Q: What surface of the target does the binder cover?

A: The target is the toxin HicA from Campylobacterales, and the binder is a nanobody. It covers one face of a helix, where hydrophobic side chains lie among lysines, along with a neighbouring strand and nearby loops. All structures and binding outcomes here are computed, not measured.

Q: The target sequence is: MASKDKLLKRIQNNPKAVSFADLQKLLEYNGFVLDRVKGSHHTFYKGDITFTIPYRKPVKEIYVKIALKFIQGDNQ

The starting nanobody, numbered sequentially along its chain, is: QVQLQESGGGLVQPGGSLRLSCAASGRTTSRYLMGWFRQAPGKGREFVASILEIIGYTDYTDSVKGRFTISRDNAKNTMYLQMNNLKPEDTATYYCARLGLDIENKGVDSVTHWGQGTQVTVSS

Modelled complex:
Amino acid sequence: MASKDKLLKRIQNNPKAVSFADLQKLLEYNGFVLDRVKGSHHTFYKGDITFTIPYRKPVKEIYVKIALKFIQGDNQ
Amino acid sequence: QVQLQESGGGLVQPGGSLRLSCAASGRTTSRYLMGWFRQAPGKGREFVASILEIIGYTDYTDSVKGRFTISRDNAKNTMYLQMNNLKPEDTATYYCARLGLDIENKGVDSVTHWGQGTQVTVSS
């Protein structure tokens, strides 16, 4: 089983306790590229979508939910 | 790519209601952060409301909470702003907008595409 599948399952099971590093790995495994960092704000892109996430410990749940929805939608 | 066209503005008495529409051409906008801004005479554009359909997210500036409702019709690729209990201070040009997905940034610098604007005038 690929490590990206374990990461996805871990994030899905507990979206309130996701580290920034794990969320970044999830995004990068799914074709997002880190574009720029300005202060705590990290901007990723994939195609015409940009997604800006502030660094926190843990990341606010809303950003995890958005990431998961993009990954599910992009797999179609 | 995305072109935005507002409609539904007009003249209304205080306490009245209007519904603004924002039709989007091309790609569906359910996966984008969409919103409404407004500009009163002599002022800058200010955030009114935003919606991110795929997660059921909505947000409003404090002065319109409880009076305005942002919504979307996916089949028509159209966003709405229902404005109830309108007040003279709501008088402005209202703009439909597509924003970068930076949901904490409600400034105009977050907007990637603007509509043409529709006038709302609340007056006796």
């Amino acid at each position: 089983m690929a490590s990206k599948d374990k990461l996805l399952k871990r994030i899905q099971n507990n979206p309130k306790a996701v580290s920034f590093a794990d969320l970044q790995k999830l995004l990068e495994y799914n074709g997002f590229v880190l574009d720029r960092v300005k202060g705590s704000h990290h901007t990723f892109y994939k195609g015409d979508i940009t997604f800006t996430i502030p660094y926190r410990k843990p990341v606010k749940e809303i950003y995890v939910k958005i990431a998961l929805k993009f990954i599910q939608g992009d797999n179609q | 790519q995305v072109q935005l066209q507002e409609s539904g503005g007009g003249l209304v008495q205080p306490g009245g209601s209007l519904r603004l529409s924002c039709a989007a051409s091309g790609r569906t906008t359910s996966r984008y952060l969409m919103g409404w801004f407004r500009q009163a005479p002599g002022k800058g554009r200010e955030f009114v409301a935003s919606i991110l359909e795929i997660i059921g997210y909505t947000d409003y500036t404090d002065s319109v909470k409880g009076r305005f409702t942002i919504s979307r019709d996916n089949a028509k690729n159209t966003m709405y702003l229902q404005m109830n209990n309108l007040k003279p201070e709501d008088t402005a040009t209202y703009y439909c907008a597509r924003l970068g997905l930076d949901i904490e940034n409600k400034g105009v610098d977050s907007v990637t595409h603007w509509g043409q604007g529709t006038q709302v005038t609340v007056s006796s």

Does K106L make the association less stable?

A: No, it is predicted to become more stable. Neither lysine nor leucine at this CDR3 position makes steady contact with the target. Elsewhere, binder Arg98 loses a hydrogen bond to the backbone of target Asp48, and binder Ile103 leaves target Ile66. The contacts do not explain the gain, but K106L is carried forward.

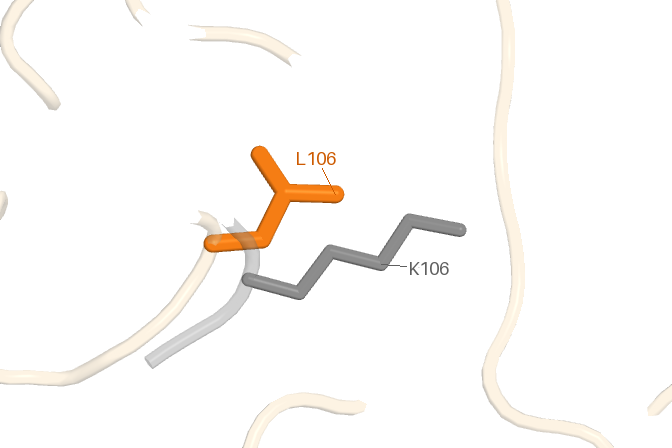
K106L, with no target residue close enough to draw; close-ups show the old side chain gray, the new one orange and target residues blue. Only one of the repeated predictions is pictured each time, with dashes for its possible hydrogen bonds; the text follows the consensus of the predictions, so the two can differ.

Q: Would the I103L variant bind less well than the best design so far?

A: No, it is predicted to bind far better. Both side chains at this CDR3 position rest against Ile62 and Tyr63 on the target helix. Binder Glu104, meanwhile, trades its salt bridge with target Lys60 and hydrogen bond to Tyr63 for a hydrogen bond to target His41. Leucine branches farther from the backbone than isoleucine, which may let the loop settle more comfortably. I103L is kept alongside K106L.

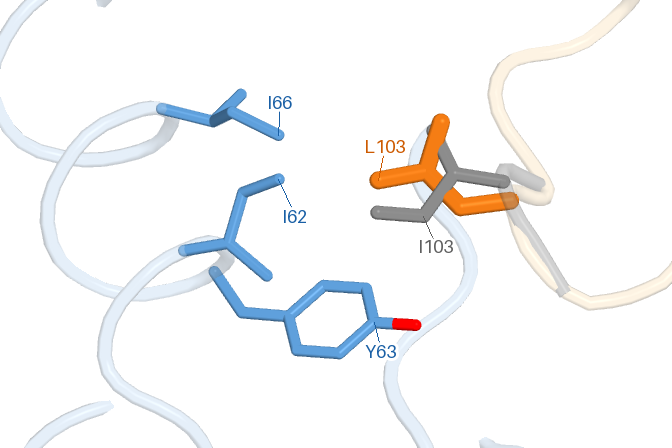
I103L with target Ile62, Tyr63 and Ile66.

Q: How should I55K rank against that double substitution?

A: Far below it in predicted binding. Ile55, in CDR2, nestles among target Ile62, Lys65, Ile66 and Lys69. Lysine holds none of these contacts, and the pose shifts, with binder Ile54 leaving target Phe70 and picking up Lys65 and Ile66. A positive charge probably suits neither the hydrophobic patch nor its flanking lysines.

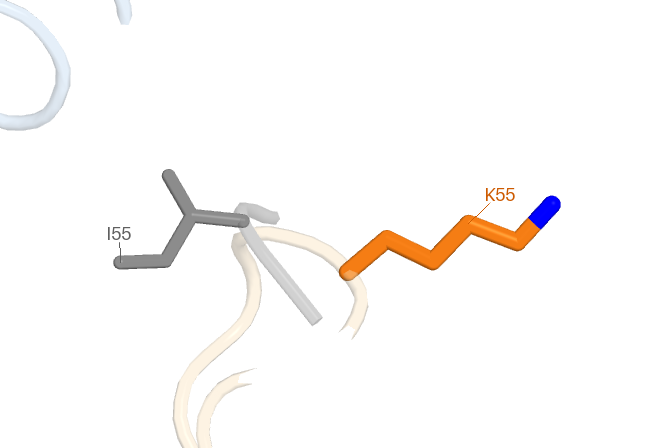
I55K, with the old binder laid onto the new pose and no target residue close enough to draw.

Q: What does G56D do to recognition of the target?

A: Predicted recognition looks essentially the same. Neither glycine nor aspartate at this CDR2 position engages the target steadily, so the added charge has no evident partner. Gly56 stays.

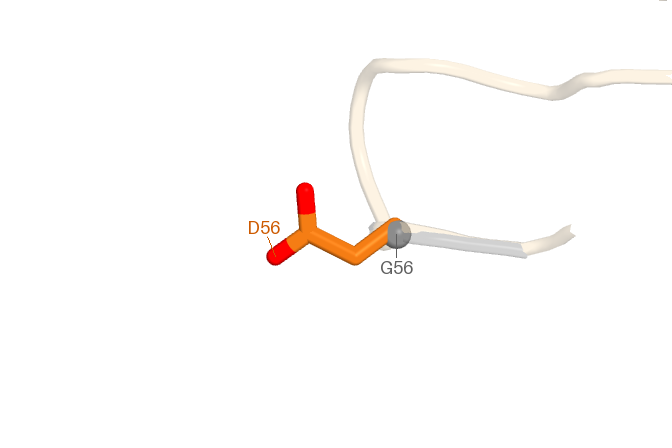
G56D, with no target residue near enough to show.

Q: Does I54V destabilise the association?

A: Yes, the modelled association is less stable. Ile54 in CDR2 lies against target Lys69 and Phe70, whereas valine only grazes Lys69. Being one carbon smaller, it seems unable to reach the aromatic ring. Isoleucine is retained.

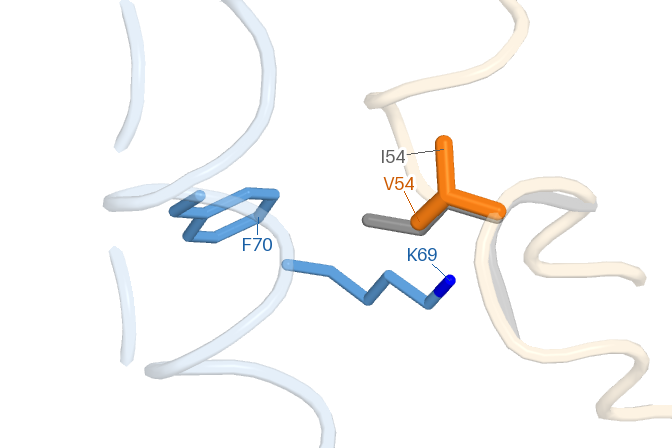
I54V with target Lys69 and Phe70.

Q: Would G107N bind less well than the best design so far?

A: No, it is expected to bind about as well. This CDR3 position has no lasting target contact before or after, and the loop apparently tolerates a side chain here. The substitution is not adopted.

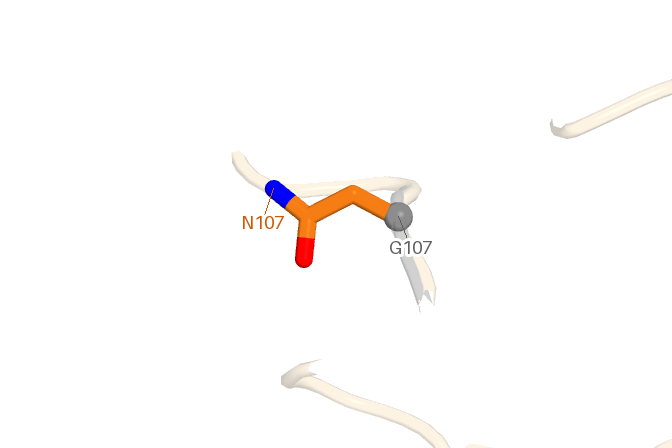
G107N, with no target residue within drawing range.

Q: Where should I54L rank?

A: Level with the best design so far in predicted binding. Leucine keeps isoleucine's contacts with target Lys69 and Phe70. Together with the valine result, this suggests that hydrophobic reach matters more here than branching. With nothing gained, Ile54 stays.

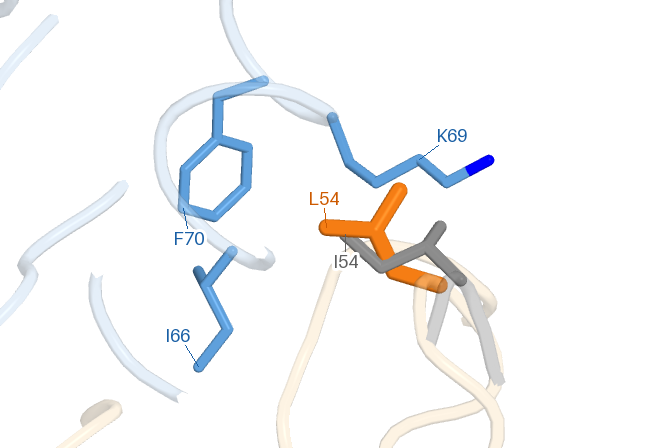
I54L with target Ile66, Lys69 and Phe70.

Q: How does R98K affect recognition?

A: It is essentially unchanged in the prediction. Arg98 in CDR3 forms a salt bridge with target Asp48 and a hydrogen bond to its backbone. Lysine sustains neither, and binder Tyr32 also loses touch with target Ile49. These contacts appear dispensable, though the design keeps arginine.

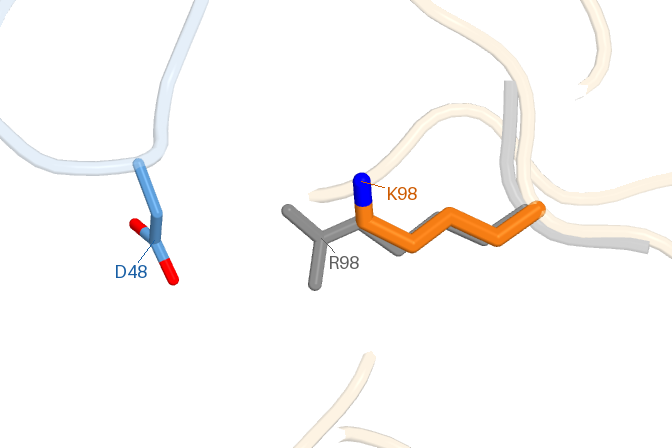
R98K with target Asp48.

Q: Is the association less stable with D102S?

A: Yes, it is computed to be far less stable. Aspartate and serine at this CDR3 position both touch Thr52 on the target strand. Binder Glu104, however, leaves target His41 and returns to Lys60 and Tyr63, while binder Ile55 loses target Lys69. Binder Leu101 gains a backbone hydrogen bond with target Thr50, to no overall benefit. Aspartate may help hold the loop's shape, or its charge may suit this lysine-rich target; the contacts do not settle which.

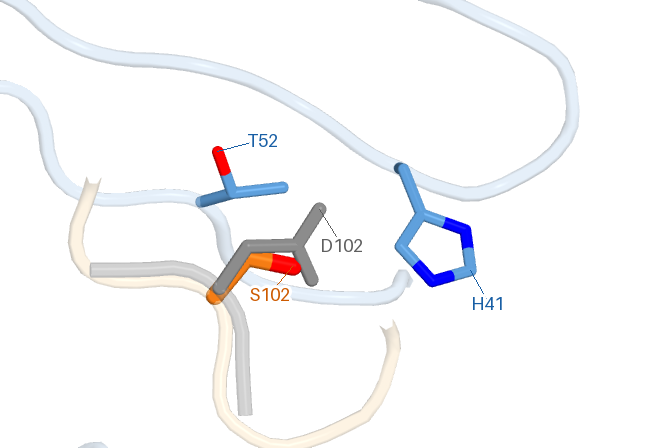
D102S with target His41 and Thr52.

Q: Would the E104K variant bind less well?

A: Yes, far less well, according to the prediction. Glu104 in CDR3 hydrogen-bonds to target His41 and rests against Pro54. Lysine gives up both contacts and brings a positive charge close to target Lys60, so repulsion probably compounds the loss. Glutamate stays.

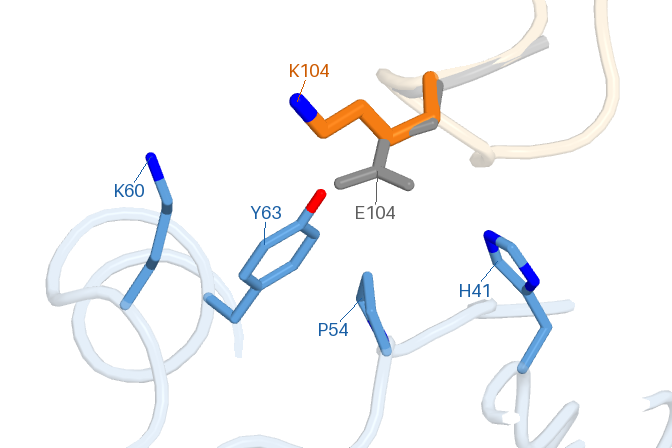
E104K with target His41, Pro54, Lys60 and Tyr63.

Q: How should I55V rank against the best design so far?

A: About level in modelled binding. Valine still meets target Ile62, Lys65 and Ile66, though it loses Lys69, and binder Tyr32 slips off target Ile49. A smaller aliphatic side chain seems sufficient to cover the heart of this patch. Ile55 is kept.

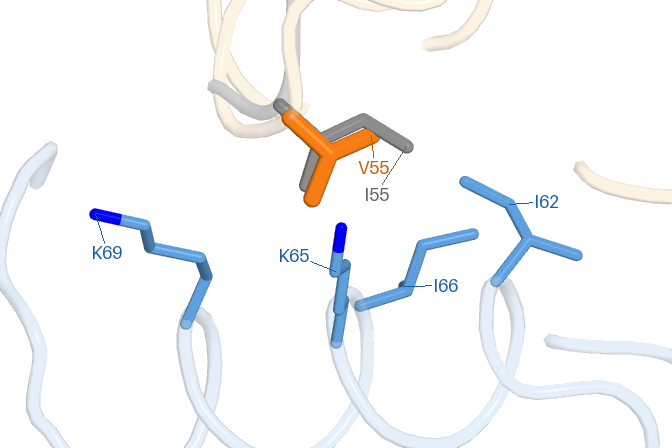
I55V with target Ile62, Lys65, Ile66 and Lys69.

Q: What is the effect of I55W on recognition?

A: Predicted recognition suffers greatly. Tryptophan touches the same target residues as isoleucine, namely Ile62, Lys65, Ile66 and Lys69, so the contacts alone do not account for it. Its large, rigid ring may fit poorly where compact isoleucine and valine sit well.

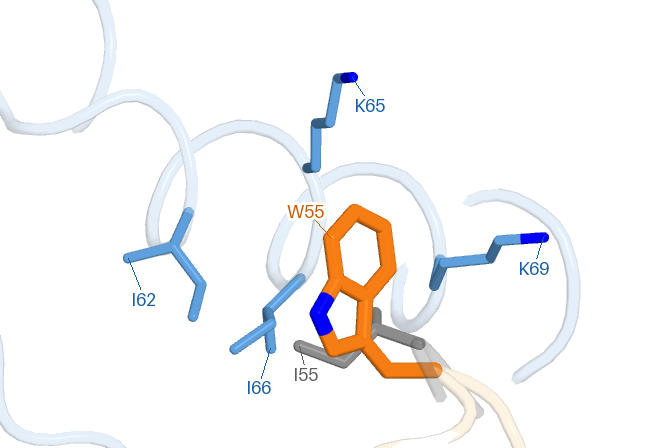
I55W with target Ile62, Lys65, Ile66 and Lys69.

Q: Does Y57D make the complex less stable?

A: No, computed stability is about the same. Tyr57 in CDR2 leans against target Ile62, which aspartate only brushes. Binder Tyr32 also loses target Ile49, and binder Arg98 its salt bridge with target Asp48. The ring appears to contribute little, though it remains in the design.

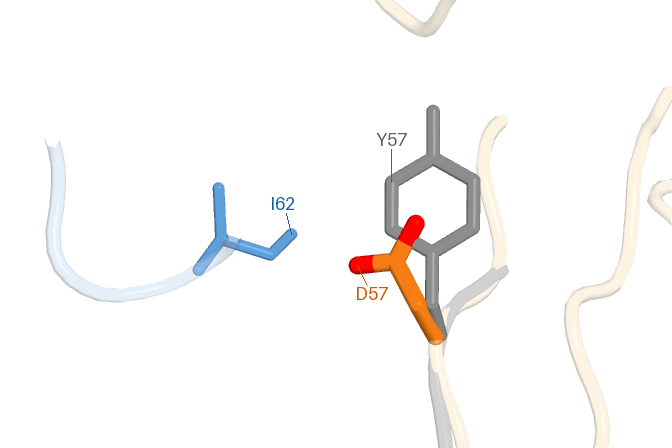
Y57D with target Ile62.

Q: Would Y32D bind less well than the best design so far?

A: No, about as well in the prediction. Tyr32 in CDR1 hydrogen-bonds to target Asp48 and lies against both it and Ile49; aspartate makes no steady contact. Binder Arg98 again loses its salt bridge, and binder Ile55 loses target Lys69. This adds to the impression that the Asp48 region carries little of the interface. Tyrosine stays.

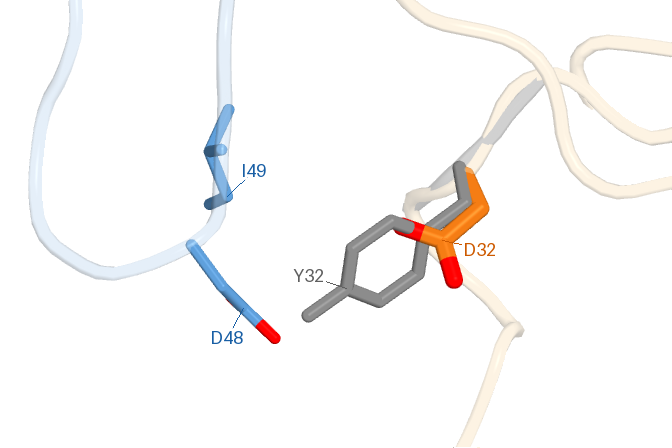
Y32D with target Asp48 and Ile49.

Q: Where does L103T belong in the ranking?

A: Far below the best design so far in predicted binding. Leucine covers target Ile62 and Tyr63, but with threonine no reliable binding arrangement emerges, so its contacts cannot be described. A short, polar side chain is plausibly a poor match for that hydrophobic surface.

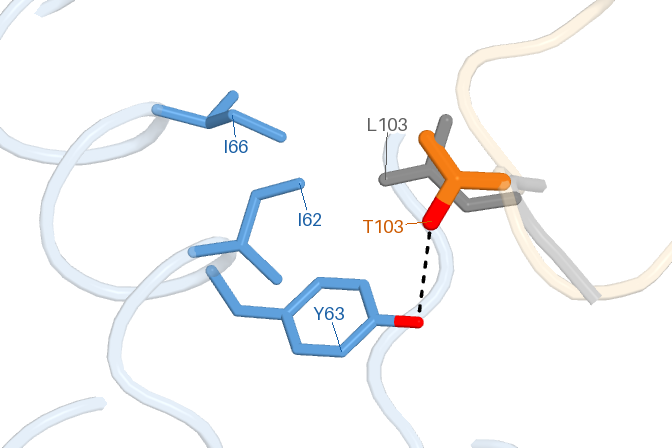
L103T with target Ile62, Tyr63 and Ile66.

Q: How does L103P change recognition?

A: It is predicted to suffer badly. Proline keeps target Ile62 and Tyr63 and adds Ile66, but its neighbours rearrange. Binder Leu101 reaches Ile66, binder Asp102 hydrogen-bonds to Tyr63, and binder Glu104 leaves target His41 and touches Lys60. Proline's constrained backbone may distort the loop in a way that new contacts cannot offset. Leu103 stays.

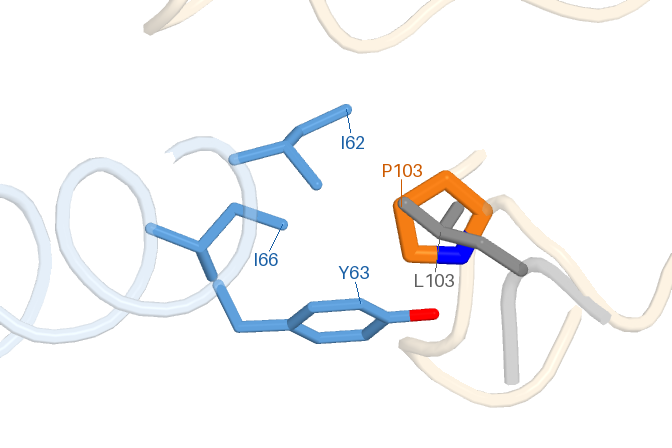
L103P with target Ile62, Tyr63 and Ile66.

Q: Does R31Y weaken the association?

A: No, predicted stability is much the same. Arg31 in CDR1 rests against target Phe70 and hydrogen-bonds to its backbone. Tyrosine drops that bond but touches Phe70 and Asp74, while binder Ile55 loses target Lys69. Either large side chain seems able to cover this spot, and arginine is retained.

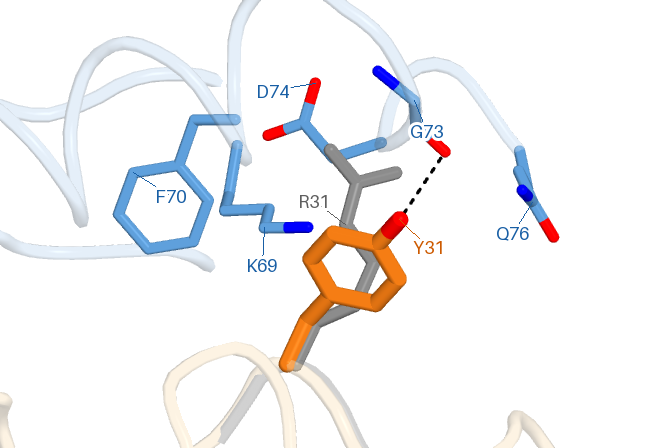
R31Y with target Lys69, Phe70, Gly73, Asp74 and Gln76.

Q: Would the R27N variant bind less well?

A: No, it is expected to bind about as well. Arg27 in CDR1 forms a salt bridge with target Asp48, which asparagine hardly reaches. Once again, losing a contact with Asp48 has little apparent cost. The substitution is not carried forward.

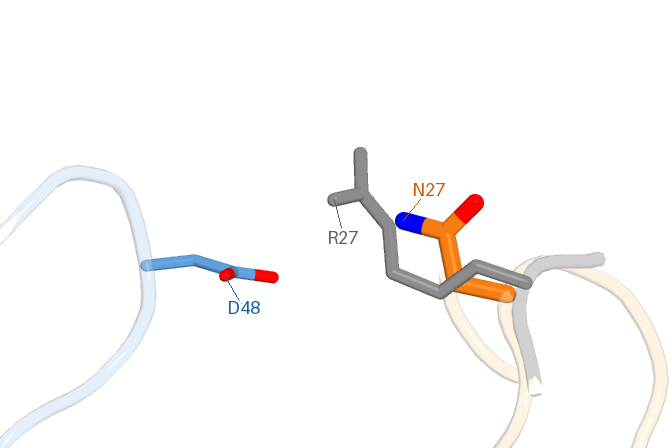
R27N with target Asp48.

Q: Which design is best overall?

A: The one combining I103L and K106L. It is predicted to bind far better than the starting nanobody, with moderate confidence in the modelled interface.

Its sequence is: QVQLQESGGGLVQPGGSLRLSCAASGRTTSRYLMGWFRQAPGKGREFVASILEIIGYTDYTDSVKGRFTISRDNAKNTMYLQMNNLKPEDTATYYCARLGLDLENLGVDSVTHWGQGTQVTVSS

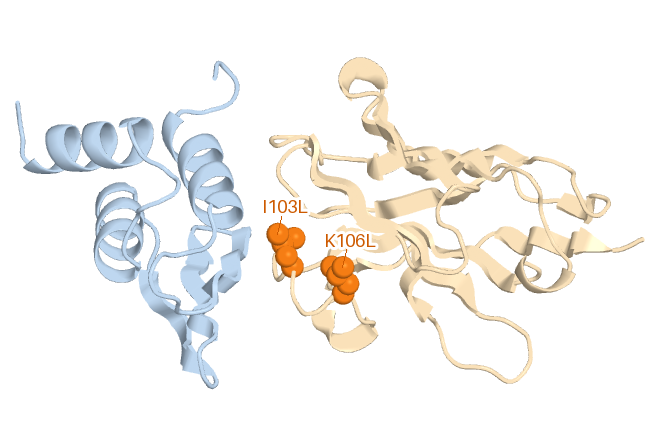
The final complex, with the target pale blue, the binder pale orange and the side chains that differ from the start as orange spheres.

Q: What does this target want from a binder?

A: The predictions favor well-fitted aliphatic side chains along the target helix. Binder position 103 does best with leucine against Ile62 and Tyr63. Position 55 takes isoleucine or valine beside Ile62, Lys65 and Ile66, and position 54 needs the reach of isoleucine or leucine to meet Phe70. Binder Leu101 also touches target Phe51 and Phe70 and pairs its backbone with Thr52, though no variant tests it.

The predictions also favor keeping acidic Asp102 and Glu104 in CDR3, the latter near target His41, and prefer leucine to lysine at 106 for reasons that remain unclear. Binder positions 27, 31, 32, 56, 57, 98 and 107 each tolerate the one substitution tried, and individual contacts with target Asp48 look optional. The choices to avoid are lysine at 55 or 104, near the target's own lysines, bulky tryptophan at 55, undersized valine at 54, serine at 102, and threonine or proline at 103.